# Designing a nanobody against a TnsA endonuclease N-terminal domain-containing protein

The target, from Eubacteriales: MEKANLKAREYRFFSQKNQKMICLHSEQALAYARYLEDRLWVAAYEACVPLELTDQIDPWGIRPLYFKTAWVSDFHLVYTDGKQAVRELVRLEDLKKQAIIERLELSRRYWMGVAFSHPVEWKVEVVDYKKSL

The starting nanobody, numbered sequentially along its chain: QVQLQESGGGLVQAGGSLRLSCAASGSTSSIFLMGWYRQAPGKQRELVAVIRDGGTNYADSVKGRFTISRDNAKNTVYLQMDSLRPEDTAVYYCNAISQDGRLRDYWGQGTQVTVSS

A model of the two together, with the target as the first chain:
Amino acid sequence: MEKANLKAREYRFFSQKNQKMICLHSEQALAYARYLEDRLWVAAYEACVPLELTDQIDPWGIRPLYFKTAWVSDFHLVYTDGKQAVRELVRLEDLKKQAIIERLELSRRYWMGVAFSHPVEWKVEVVDYKKSL
Amino acid sequence: QVQLQESGGGLVQAGGSLRLSCAASGSTSSIFLMGWYRQAPGKQRELVAVIRDGGTNYADSVKGRFTISRDNAKNTVYLQMDSLRPEDTAVYYCNAISQDGRLRDYWGQGTQVTVSS
């Protein structure tokens, strides 16, 4: 989950599933997009999905500035069976950071509110390119 | 923009049948998936059936009883509901997903289906 206007390195990638160029802002996002291209059960996806924050989101334990910030979720997926998912990418080393925990919790609260009327599974994907498995 | 209009809901006895229709209008050329969801009071909306160029899929609770179909000439999707049960009682919503610049969901207003025992 990132700020919508984040100044970051740009990775341009042609998506075969979406038949268009997409713009990604990290090596982790690029690798995840390549992973999605190879998944037979993924029909379509979108990166950098804007959040439309409302007053209805519970603000408890999240810094007030985050509700005045334009955010994007990392990926929105449509599966071949019609189910939908949101994936937030995070590096293992960042899971300790309070700012990251609050961003992920904001994303979770947003998408769980959406899921009541627009069924979507929300999950954090821990990604680490430098880490050998 | 896409607009979806459901029809065909109503009251039916258990074991009966209904056919729902969903007509799509507006910018329909980018729609790659259409489907039916249902929502009972106080419950989360749930997927019932979907149709796309690659085939169909059904929720386990409706397999063998419900059939989704499509008339591309009319931009209309149908849900044939047979062997209805009281637990099928819900508001049924048509859904369309488009890929035009961004992934977009479109929803109809819903049609009530009530199955009496």

The site combined target strands (including A43–E46, H76 and V78) with loops (including T80, D81 and F116–P119). Nanobody F32, I97 and L103 gathered around target V78, CDR2 met target T80–G82, and the framework lay against target A115–P119.

Every structure and binding outcome here came from computation rather than measurement. Each mutant was made from, and compared with, the best design so far, called the template. Mutations always refer to the nanobody.

## L33M

L33M, in CDR1, improved predicted binding and became the template. Leucine had only grazed target V78 and G82, whereas methionine packed against both and reached target T80. Its longer, unbranched side chain probably fitted this surface better.

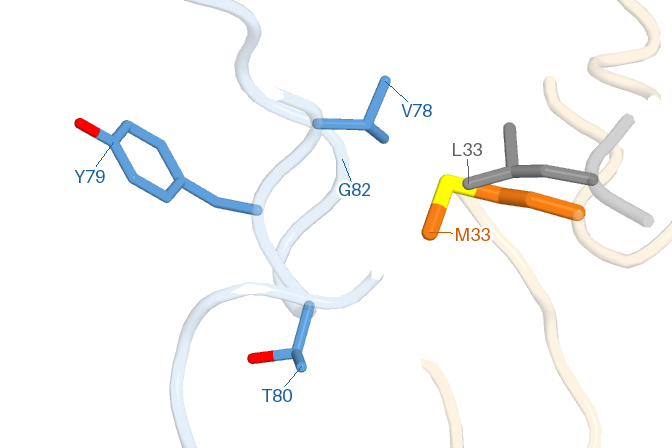
L33M near target V78, Y79, T80 and G82, with the old side chain gray, the new one orange and target residues blue. The close-ups each come from a single predicted structure, whose polar contacts are dashed; some don't hold up in repeat predictions, and the text doesn't count them.

## M33L, N57D and D105A

With M33L, N57D and D105A, the modelled interface deteriorated sharply, and no reliable pose emerged. The mutant gave up methionine, put a negative charge where CDR2 had met target D81, and removed the CDR3 side chain that hydrogen-bonded to target Q84 and H118. Any of these could have contributed.

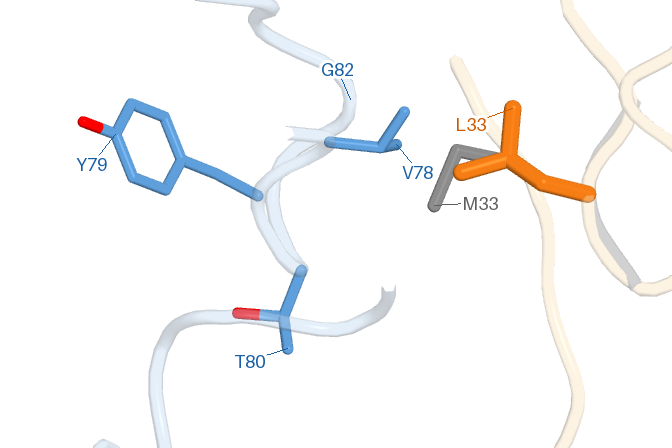
M33L overlaid on the template's pose, with target V78, Y79, T80 and G82.

## F32Y

F32Y, in CDR1, was computed to be highly unfavorable. Phenylalanine had packed against target A44 and V78, but tyrosine kept only A44. The added hydroxyl was probably hard to accommodate on this nonpolar patch.

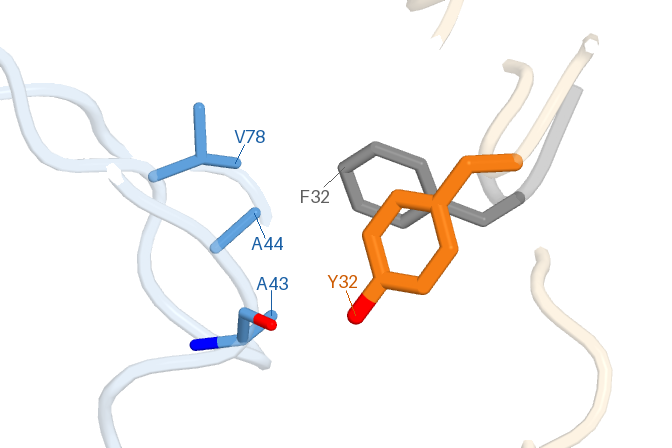
F32Y with target A43, A44 and V78.

## R52L, N57E and G101S

Combining R52L, N57E and G101S greatly reduced predicted binding. In the template, these positions had hydrogen-bonded to the backbone of target T80 and D81 and to target K20, respectively. Glutamate may have repelled target D81, but the model could not place the mutant confidently, leaving the cause open.

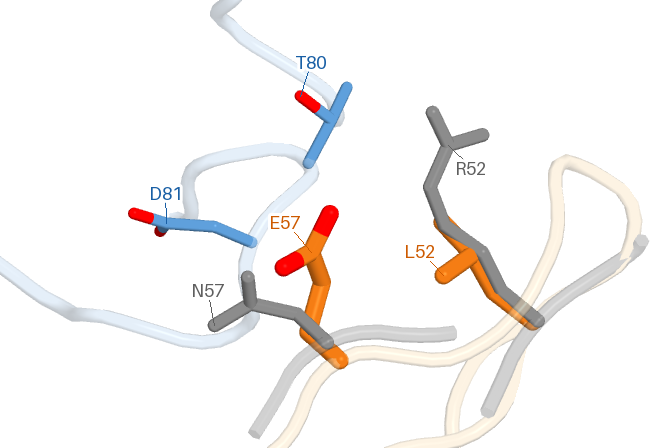
N57E and R52L with target T80 and D81.

## D53A and D105N

The predicted effect of D53A with D105N was positive, and this mutant became the template. Position 53, in CDR2, had no stable target contact before or after. N105 preserved aspartate's hydrogen bonds to target Q84 and H118, while nanobody M33 lost its packing against target T80. The contacts did not explain the gain, although shedding two negative charges may have helped near acidic target residues.

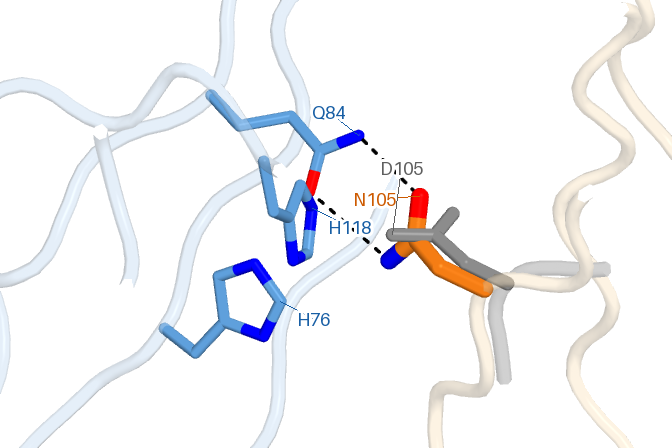
D105N with target H76, Q84 and H118.

## L103F and N105K

The CDR3 pair L103F and N105K made the nanobody far less likely to bind, by the model. Phenylalanine touched more target residues, adding A44 and L77, but lost leucine's backbone hydrogen bond to target E46. Lysine packed against target Q84 and H118 without hydrogen-bonding to either. The pose shifted and framework contacts with target F116 and P119 were lost, suggesting that the larger side chains fitted poorly together.

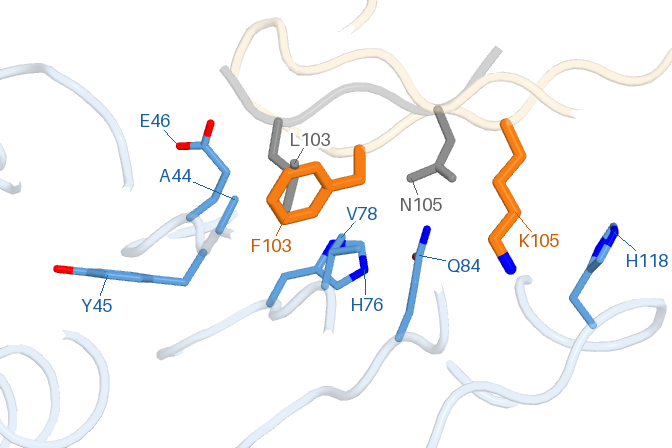
L103F and N105K with target A44, Y45, E46, H76, V78, Q84 and H118.

## R52F and L103I

Predicted binding fell with R52F and L103I. Phenylalanine still packed against target T80 but could not hydrogen-bond to its backbone. Isoleucine kept leucine's contacts and added target A44, while nanobody G101 lost its backbone hydrogen bond to target K20. Branching closer to the backbone may have disturbed CDR3, though the two mutations were not separated.

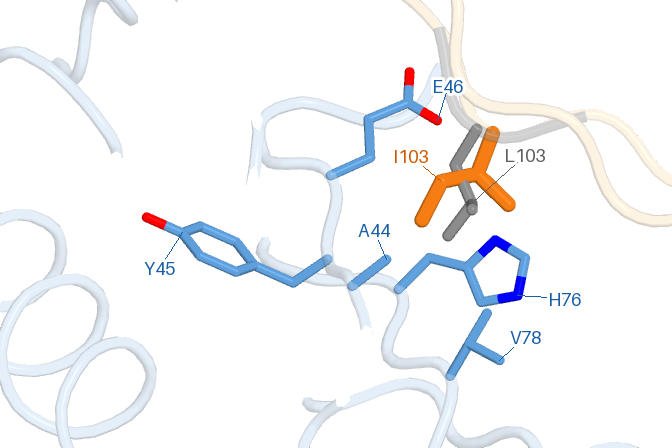
L103I with target A44, Y45, E46, H76 and V78.

## M33T

M33T had a strongly negative predicted effect. Methionine had packed against target V78 and G82, whereas threonine made no lasting contact. The pose moved, and nanobody N57 lost its hydrogen bond to target D81. Together with the leucine comparison, this suggested that position 33 needed reach.

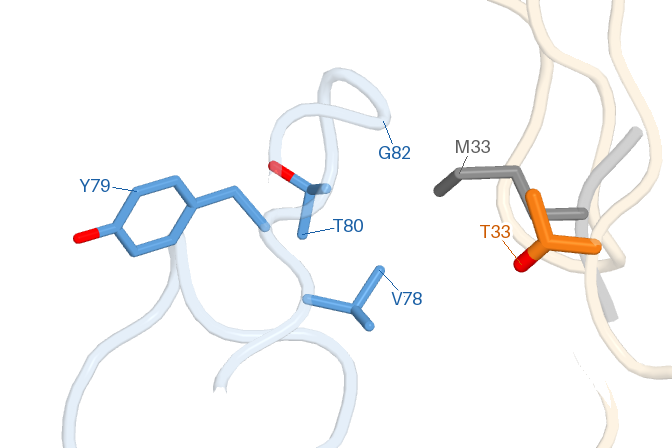
M33T with target V78, Y79, T80 and G82.

## R52N

R52N left predicted binding about unchanged, so the template stayed. Asparagine kept the hydrogen bond to the backbone of target T80 but not arginine's packing there, and nanobody M33 regained contact with that residue. Arginine's length and charge appeared dispensable.

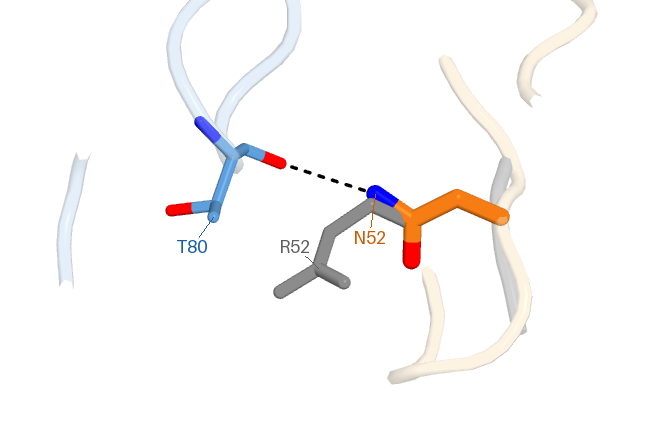
R52N with target T80.

## R52T and G101E

R52T with G101E was computed to be roughly neutral and was not carried forward. Threonine made no stable target contact, so even the hydrogen bond to target T80 seemed optional. E101 bonded to target K20 through its backbone, as glycine had, an interaction that requires no particular side chain.

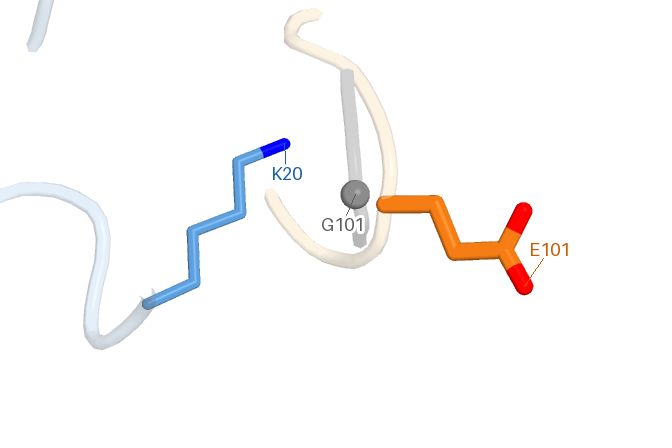
G101E with target K20.

## N57K, I97L and Q99V

The modelled interface deteriorated markedly with N57K, I97L and Q99V. Lysine packed against target D81 without the former hydrogen bond, and leucine retained contact with target V78. In CDR3, valine lost glutamine's hydrogen bond and packing with target N18 and only brushed target K20. Framework contacts with target F116 also disappeared. Losing the polar partner for N18 was one plausible cost among several.

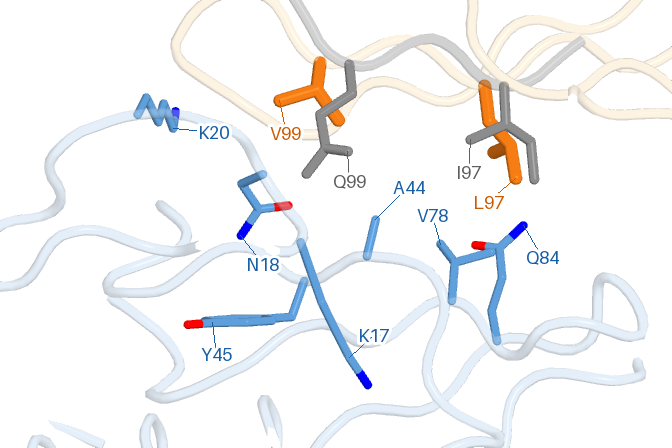
Q99V and I97L with target K17, N18, K20, A44, Y45, V78 and Q84.

## F32V, I97H and L103Q

F32V, I97H and L103Q together were computed to be very unfavorable, and yielded no dependable pose. All three original side chains had packed against target V78. Shrinking one and making two polar probably dismantled this hydrophobic cluster.

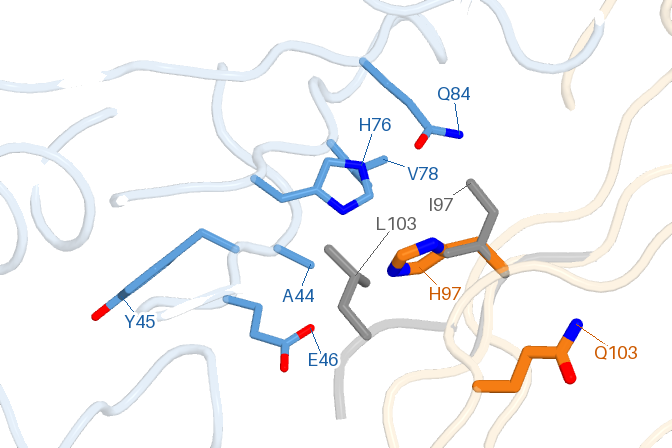
L103Q and I97H overlaid on the template's pose, with target A44, Y45, E46, H76, V78 and Q84.

## R52F, N57S and R102N

A mutant carrying R52F, N57S and R102N was much less likely to bind, by the model, and its placement was uncertain. In CDR3, R102 had packed against target E46 and P50 and formed a salt bridge with E46, which neutral asparagine could not replace. That loss may have mattered, but both CDR2 side chains facing target T80 and D81 had changed too.

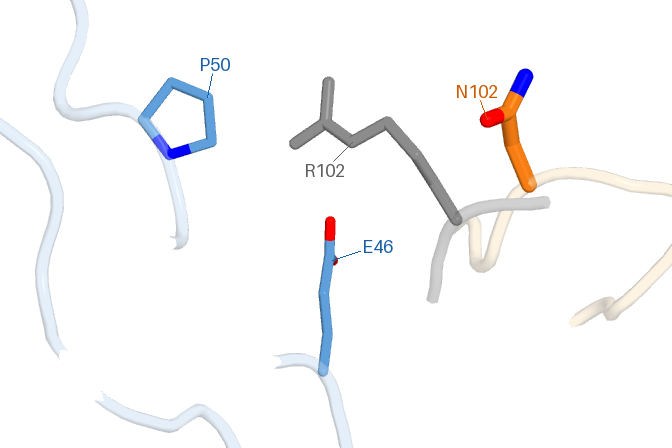
R102N overlaid on the template's pose, with target E46 and P50.

## N57Y, Q99N and G101N

The modelled interface improved with N57Y, Q99N and G101N, making this mutant the template. Tyrosine packed against target D81 without a hydrogen bond, and N99 kept the bond to target N18. N101 only skimmed target K20 and E46, while nanobody D100 took over the backbone hydrogen bond to K20.

The framework contacts also changed: nanobody Y37 moved from target P119 to H118, Q44 moved from target F116 to P119, and Q39 lost its bond to target F116. Contacts with F116 therefore seemed dispensable, though no single mutation could be credited with the gain.

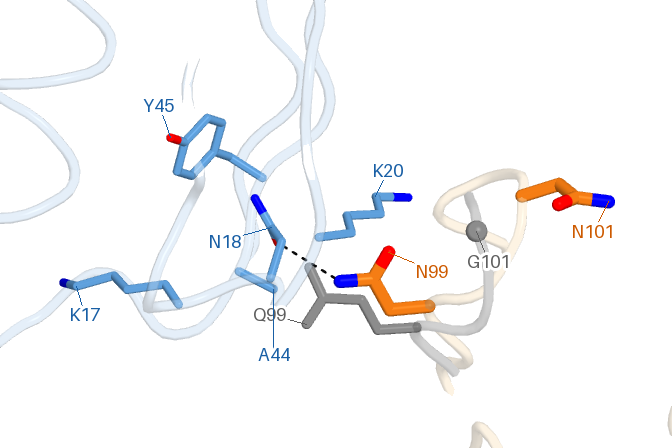
Q99N and G101N with target K17, N18, K20, A44 and Y45.

## F32Y, D100E and L103F

Predicted binding dropped steeply with F32Y, D100E and L103F, and no trustworthy pose remained. F32Y had been highly unfavorable alone, and L103F again added bulk beside target V78. D100 had reached target K20 through its backbone, so the effect of lengthening its side chain was unclear.

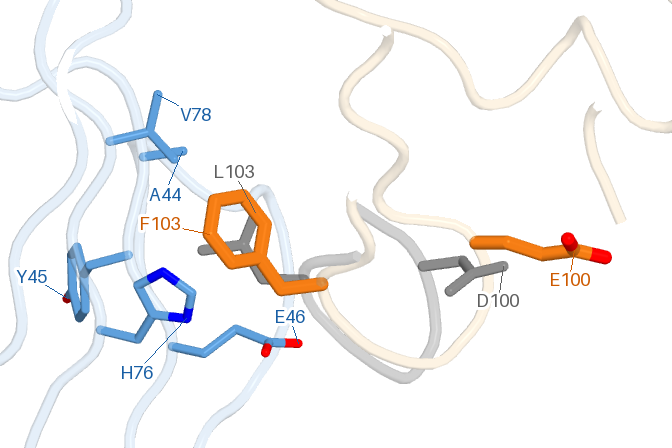
L103F and D100E with target A44, Y45, E46, H76 and V78.

## The final design

The best design carried L33M, D53A, N57Y, Q99N, G101N and D105N. Its predicted binding was far better than that of the starting nanobody, and its interface was modelled with confidence.

Its sequence: QVQLQESGGGLVQAGGSLRLSCAASGSTSSIFMMGWYRQAPGKQRELVAVIRAGGTYYADSVKGRFTISRDNAKNTVYLQMDSLRPEDTAVYYCNAISNDNRLRNYWGQGTQVTVSS

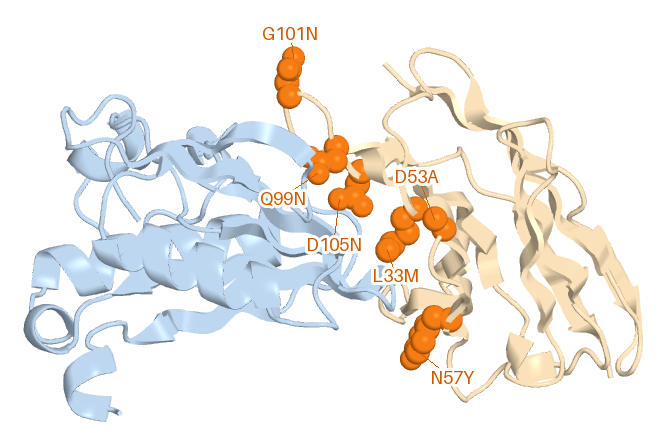
The final complex, with the target pale blue, the nanobody pale orange and side chains that differ from the start as orange spheres.

## What this target wants from a binder

The predictions favored a closely fitted hydrophobic cluster around target V78, made of nanobody F32, M33, I97 and L103. The clearest evidence came from single mutations, which supported phenylalanine at 32 and long, flexible methionine at 33.

Around this core, the favored design had a positive R102 for target E46 and E52, and neutral amides at 99 and 105 for target N18 and Q84. It also offered CDR3 backbone hydrogen bonds to target K20 and E46, Y57 against target D81, and framework packing on target H118 and P119. These features were not tested singly. Positions 52 and 101 tolerated some variation.

The predictions argued against tyrosine at 32 and shorter side chains at 33. Less certainly, because the mutations came in groups, they disfavored aromatic bulk at 103, polar residues within the cluster, charge at 57 and loss of the positive charge at 102.